# Nanobody substitutions against a PEP-utilising enzyme mobile domain

The target is a PEP-utilising enzyme mobile domain-containing protein from Roizmanbacteria bacterium.

Target sequence: MAIILKGTPASLGVATGKVKILHNPSEIHKVNKGDILVTEMTDPLYMHAIRKAGGIITNIGGVLCHAAIVAREFKIPCIVGTINATTVLKDEQLVSMDATKGEIQDG

Starting nanobody binder, numbered sequentially along the chain: QVQLQESGGGLVQAGGSLRLSCAASGSIPSDAVLGWYRQAPGKQREFVAISFGTRSAYAGSVKGRFTISRDNAKNTVYLQMNSLEPEDTAVYYCNVETLRNDYWGQGTQVTVSA

All structures and binding effects here are computed and would need experiments to confirm them.

## Mutant 1

Is combining p.Val33Met, p.Glu97His and p.Leu99Ile in the binder an upgrade?

Prediction: No, a large downgrade from the starting design, our incumbent. There, Val33 in CDR1 rests on target Pro44. In CDR3, Glu97 forms a salt bridge with target Arg51, and Leu99 lies against target Val70, Glu73 and Phe74. The mutant has no reliable pose, and no single substitution can be blamed.

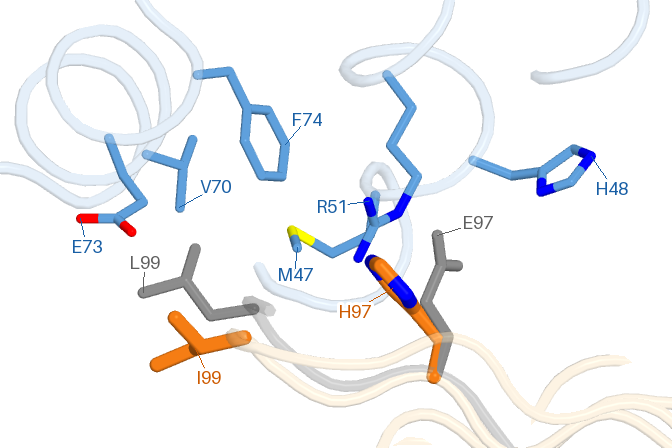
p.Leu99Ile and p.Glu97His laid onto the earlier pose, with old side chains gray, new ones orange and target residues, including Arg51 and Val70, blue. In every panel, a dashed line is a polar contact in that particular model; the discussion ignores those that don't recur across predictions.

## Mutant 2

Following p.Phe52Val, how does the binder compare with the incumbent?

Prediction: It binds worse. The CDR2 ring of Phe52 covers Pro44 and Leu45 on a target helix. The mutant's placement is uncertain, but valine is probably too small to cover this hydrophobic patch.

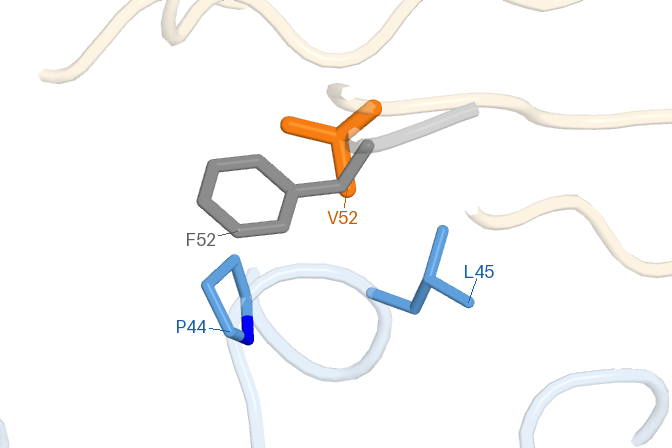
p.Phe52Val beside target Pro44 and Leu45.

## Mutant 3

What happens to affinity when p.Val33Ser is introduced?

Prediction: Affinity falls. Val33 offers target Pro44 a nonpolar surface, which the smaller, polar serine presumably cannot replace. No dependable pose emerges to check this.

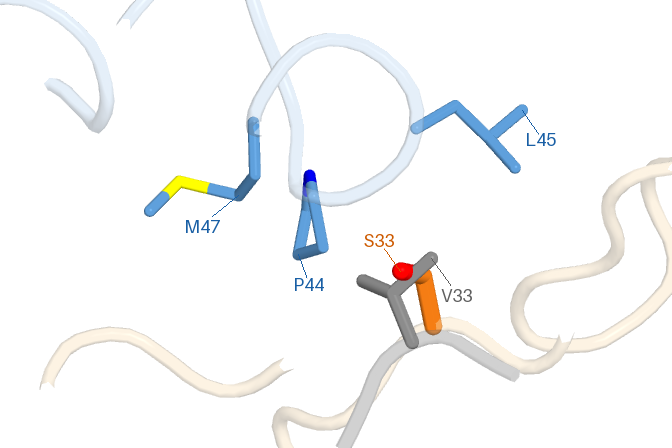
p.Val33Ser near target Pro44, Leu45 and Met47.

## Mutant 4

Do p.Ile50Met, p.Ser51Val and p.Ala57Thr, all in CDR2, leave affinity intact?

Prediction: Yes, affinity is intact, and the incumbent stays. Ile50 touches target Leu45, while the longer Met50 also reaches Pro25 and Ile28. Binder residue 51 only grazes Leu45 either way, and Thr57 keeps alanine's contact with target Pro25 but loses Ser26. In the framework, Tyr37 gains a hydrogen bond to target His29 as Phe47 leaves target Ile28. Gains and losses may cancel.

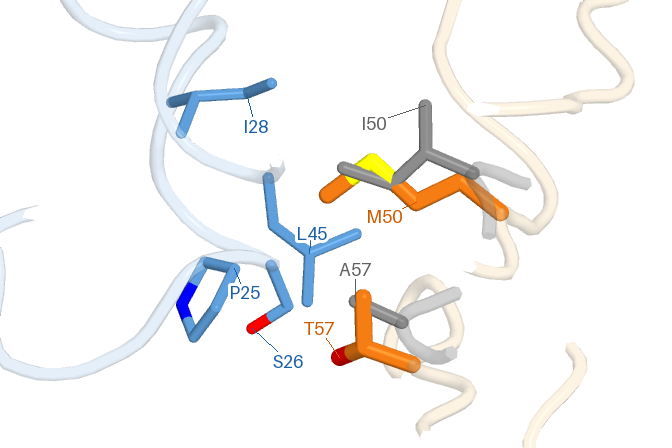
p.Ile50Met and p.Ala57Thr with target Pro25, Ser26, Ile28 and Leu45.

## Mutant 5

Does the binder with p.Ala57Thr and p.Leu99Tyr bind more tightly than the incumbent?

Prediction: No; binding is much weaker, and the complex cannot be modelled with confidence. Thr57 was tolerated in mutant 4, so suspicion falls on tyrosine, which may be too bulky for leucine's place against target Val70, Glu73 and Phe74.

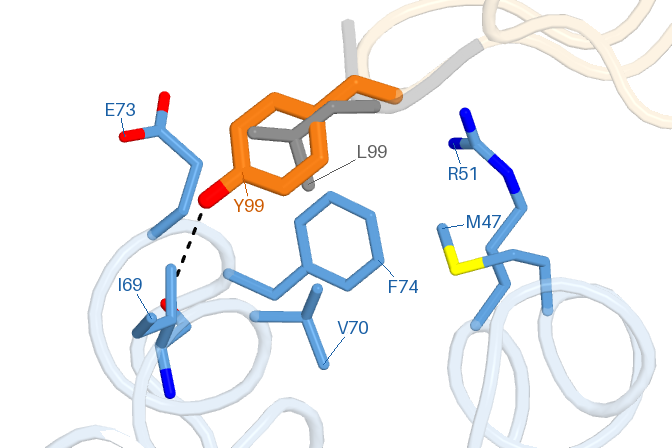
p.Leu99Tyr among target Met47, Val70, Glu73 and Phe74.

## Mutant 6

How would you rate p.Leu99Ile alone: helps, hurts, or neutral?

Prediction: Neutral, so it is not kept. Isoleucine preserves the backbone hydrogen bond to target Arg51 and the packing on Val70 and Glu73, while trading Phe74 for Met47. A similarly sized aliphatic residue seems to serve equally well, which points to the other two substitutions in mutant 1.

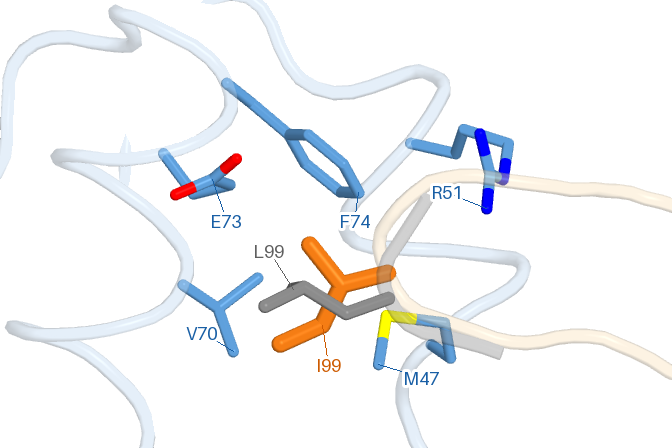
p.Leu99Ile with target Met47, Arg51, Val70, Glu73 and Phe74.

## Mutant 7

Is the set p.Phe52Trp, p.Arg55Met and p.Thr98Val an upgrade?

Prediction: No, a steep downgrade. In the incumbent, Arg55 of CDR2 pairs with Asp43 in a target loop and leans on Leu45, while the backbone of Thr98 hydrogen-bonds to target Arg51. Methionine cannot make that salt bridge, and tryptophan may crowd target Pro44 and Leu45. Without a trustworthy pose or separate mutants, the causes remain entangled.

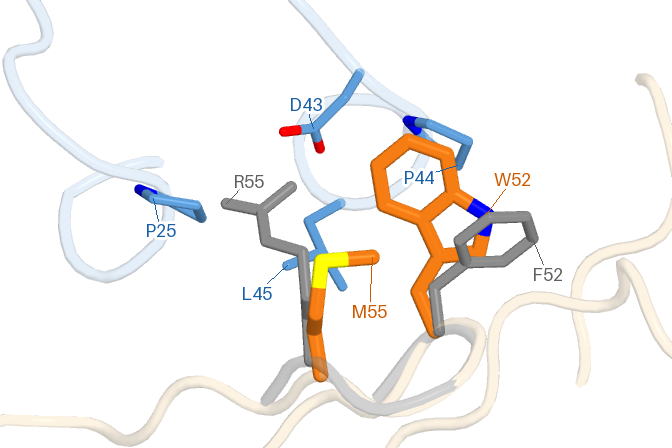
p.Phe52Trp and p.Arg55Met laid onto the earlier pose, near target Asp43, Pro44 and Leu45.

## Mutant 8

Following p.Thr98Tyr, how does binding compare with the incumbent's?

Prediction: It is far worse, with no well-defined pose. Thr98 engages target Arg51 through its backbone, so side-chain contacts do not explain the loss. A large ring might disturb the shape of CDR3.

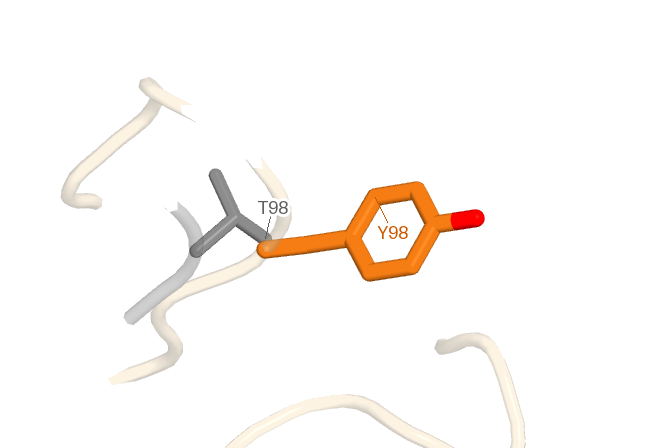
p.Thr98Tyr, with no target residue close enough to draw.

## Mutant 9

What happens to affinity with p.Phe52Leu, p.Leu99Phe and p.Arg100Ser?

Prediction: Affinity falls. Leu52 still meets target Pro44 and Leu45, though with a smaller side chain. Phe99 retains target Val70 and Glu73 but loses Phe74, and Ser100 gives up arginine's salt bridge to target Glu73. Any of these could contribute, and packing gained elsewhere does not appear to compensate.

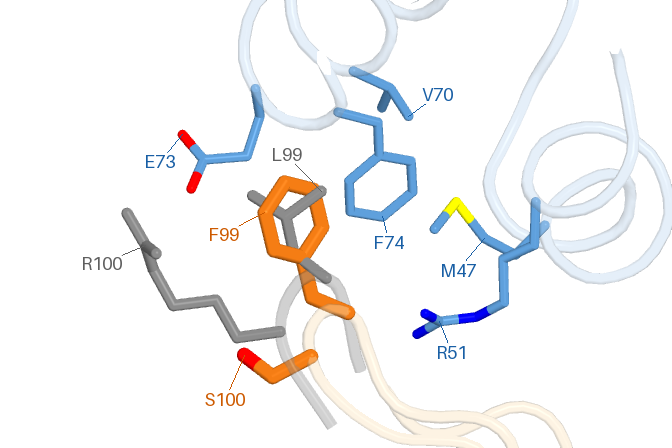
p.Leu99Phe and p.Arg100Ser near target Arg51, Val70, Glu73 and Phe74.

## Mutant 10

Do p.Ser56Ala and p.Glu97Leu leave affinity intact?

Prediction: Affinity actually increases, and both substitutions enter the new incumbent. Leu97 forfeits the salt bridge to target Arg51 but packs against Met47, His48 and Arg51, adding His48 to what glutamate touched. Binder Tyr37 and Asn95 gain hydrogen bonds to His48, while residues 98 and 99 lose their backbone bonds to Arg51.

Residue 56 in CDR2 makes no lasting contact in either form, so leucine is the likelier cause, though it is not tested alone. Burying nonpolar surface can be worth more than an exposed charge pair.

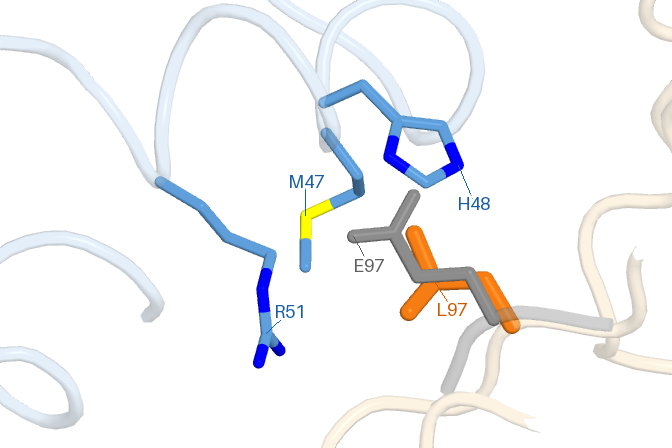
p.Glu97Leu against target Met47, His48 and Arg51.

## Mutant 11

Does the mutant with p.Arg55Ile and p.Leu97Asn bind more tightly than the incumbent?

Prediction: No; binding is far weaker, and no convincing pose is found. Isoleucine removes the charge facing target Asp43, and asparagine puts a polar amide where leucine packs on target Met47, His48 and Arg51. Either could be costly.

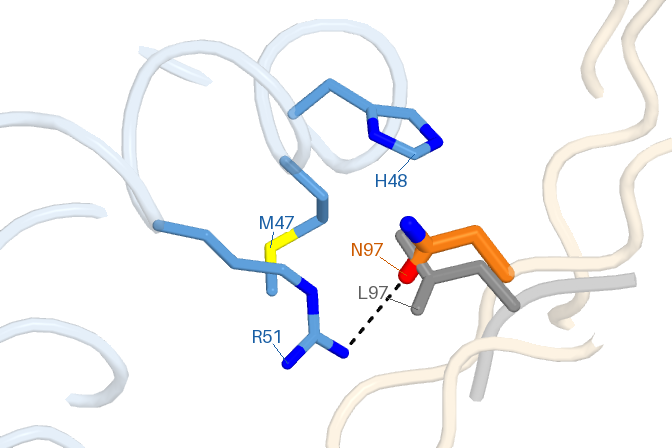
p.Leu97Asn beside target Met47, His48 and Arg51.

## Mutant 12

Taken together, do p.Asn95Arg, p.Leu97His and p.Arg100His help, hurt, or make no difference?

Prediction: They hurt. Arg95 keeps a hydrogen bond to target His48, and His97 retains leucine's partners while adding a hydrogen bond to target Arg51. His100 touches target Glu73 without the former salt bridge. That loss, or greater polarity at 97, may outweigh the added bond.

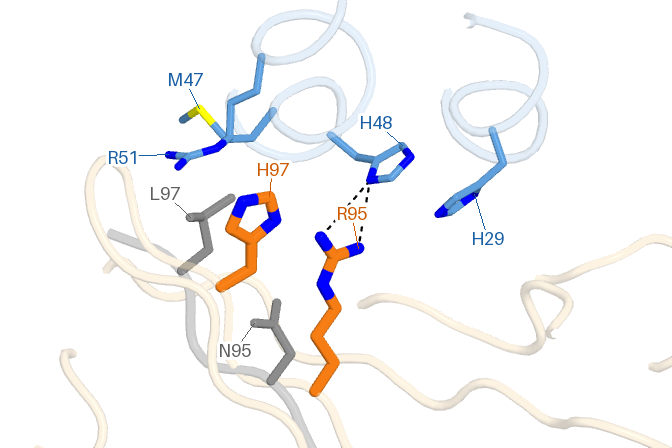
p.Leu97His and p.Asn95Arg with target His29, Met47, His48 and Arg51.

## Mutant 13

Is pairing p.Leu97Ile with p.Asp102Glu an upgrade?

Prediction: No, a downgrade. Ile97 holds target Met47 and His48 but no longer packs on Arg51. Further along CDR3, Glu102 forms a salt bridge with that arginine, which Asp102 only brushes. Leucine's shape may matter more than the new charge pair.

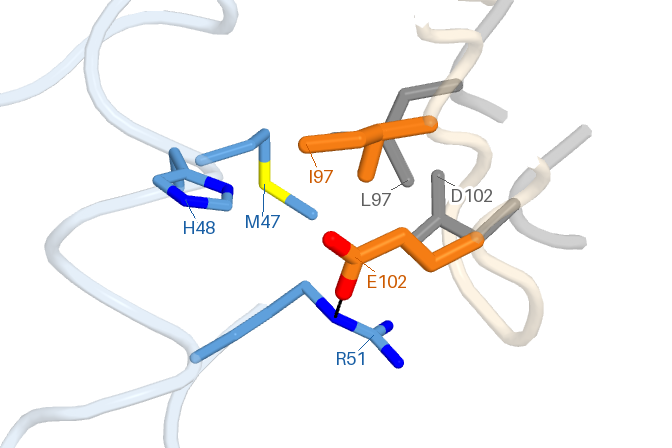
p.Leu97Ile and p.Asp102Glu near target Met47, His48 and Arg51.

## Mutant 14

Following p.Ile50Val, how does the binder compare with the incumbent?

Prediction: It binds better and becomes the incumbent. Although smaller, Val50 keeps target Leu45 and adds Ile28. Binder Val33 reaches target Met47, Asp102 settles against target Arg51, and the backbone of Tyr58 hydrogen-bonds to target Ser26, which Ala57 releases. Trimming one carbon may let the surfaces seat more closely.

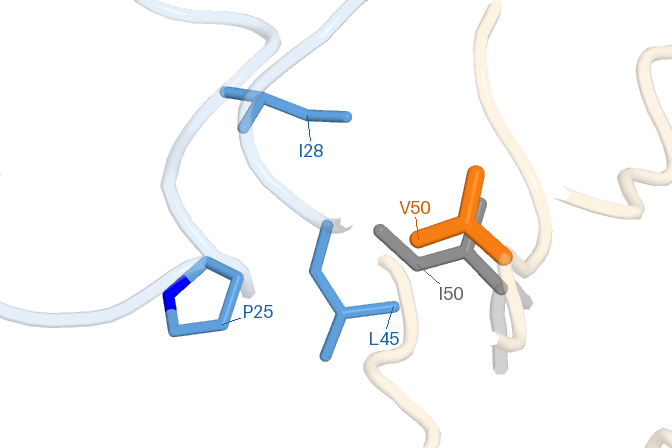
p.Ile50Val with target Pro25, Ile28 and Leu45.

## Mutant 15

What happens to affinity when p.Leu99Phe is introduced alone?

Prediction: Affinity falls. Phenylalanine touches target Val70 and Glu73 just as leucine does, but binder Val33 loses target Met47, and Asp102 loses its packing and salt bridge with target Arg51. The ring may nudge the binder out of position, consistent with mutants 5 and 9.

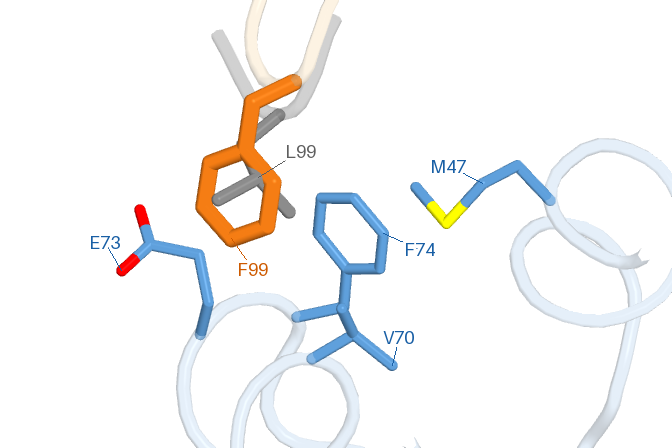
p.Leu99Phe near target Met47, Val70, Glu73 and Phe74.

## Mutant 16

Does p.Ser51Val alone leave affinity intact?

Prediction: Yes, affinity is essentially unchanged, and the incumbent stands. Serine and valine both merely skim target Leu45, so the added hydrophobic surface probably has little to bury against.

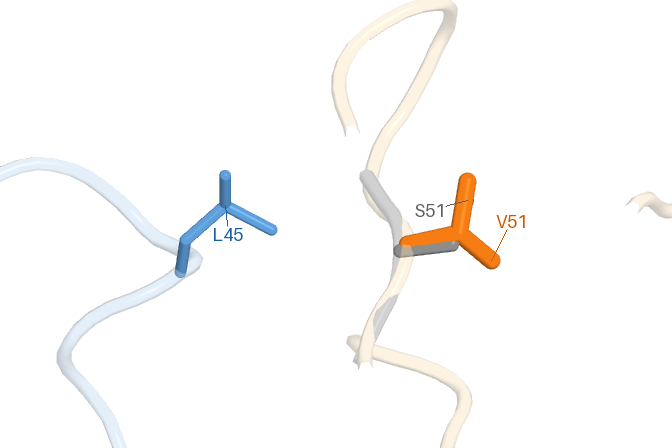
p.Ser51Val near target Leu45.

## Mutant 17

Does the binder carrying p.Arg55Asn, p.Leu97Lys and p.Thr98Phe bind more tightly than the incumbent?

Prediction: No; binding is much weaker, and the pose is unresolved. Asparagine cannot form a salt bridge with target Asp43, lysine brings positive charge near target Arg51, and phenylalanine at 98 recalls the ring of mutant 8. Each is a plausible liability.

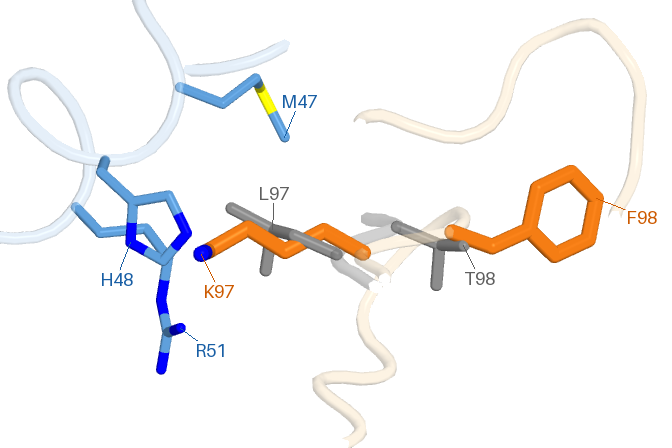
p.Leu97Lys and p.Thr98Phe laid onto the earlier pose, with target Met47, His48 and Arg51.

## Mutant 18

How would you rate p.Ser51Val, p.Thr98Ser and p.Leu99Val together: helps, hurts, or neutral?

Prediction: The set helps, and all three are kept. Val99 adds target Phe74 to leucine's contacts with Val70 and Glu73, and binder Val33 gains target Leu45. Ser98 lightly touches target Phe74 as well as Met47, while Val51 remains peripheral. Since p.Ser51Val alone was neutral, the smaller CDR3 pair probably supplies the gain, though their shares are unknown.

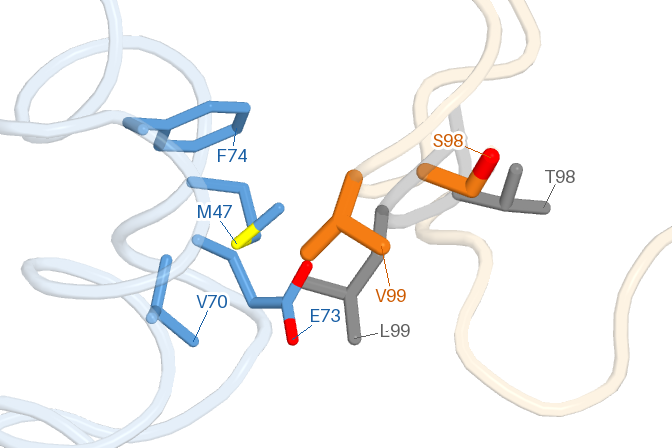
p.Leu99Val and p.Thr98Ser with target Met47, Val70, Glu73 and Phe74.

## What the target wants

Mutant 18 is the best design overall, with a confidently modelled interface and predicted binding far better than at the start. It carries p.Ile50Val, p.Ser51Val, p.Ser56Ala, p.Glu97Leu, p.Thr98Ser and p.Leu99Val.

Final sequence: QVQLQESGGGLVQAGGSLRLSCAASGSIPSDAVLGWYRQAPGKQREFVAVVFGTRAAYAGSVKGRFTISRDNAKNTVYLQMNSLEPEDTAVYYCNVLSVRNDYWGQGTQVTVSA

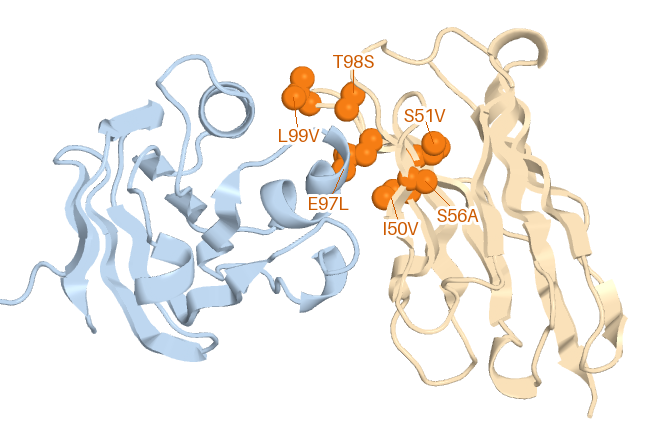
The final complex, with the target pale blue, the binder pale orange and side chains that differ from the start as orange spheres.

The predictions favor well-fitted nonpolar side chains against the target's helices. Binder Val33, Val50 and the ring of Phe52 cover the patch formed by target Pro44, Leu45 and Met47, with framework Phe47 against target Ser26 and Ile28. Leucine suits binder position 97, facing target Met47, His48 and Arg51. Position 99 prefers a compact aliphatic residue against target Val70, Glu73 and Phe74, with a small neighbor at 98.

Polar contacts complete the modelled interface. Binder Arg55 and Asp102 pair with target Asp43 and Arg51, respectively. Binder Tyr37 and Asn95 hydrogen-bond to target His48, and the Tyr58 backbone to target Ser26.

The predictions argue against aromatic rings at binder positions 98 and 99, serine at 33 and shrinking Phe52. Replacing Arg55 or Arg100, or making position 97 polar again, also looks unfavorable, although that evidence comes only from combined substitutions.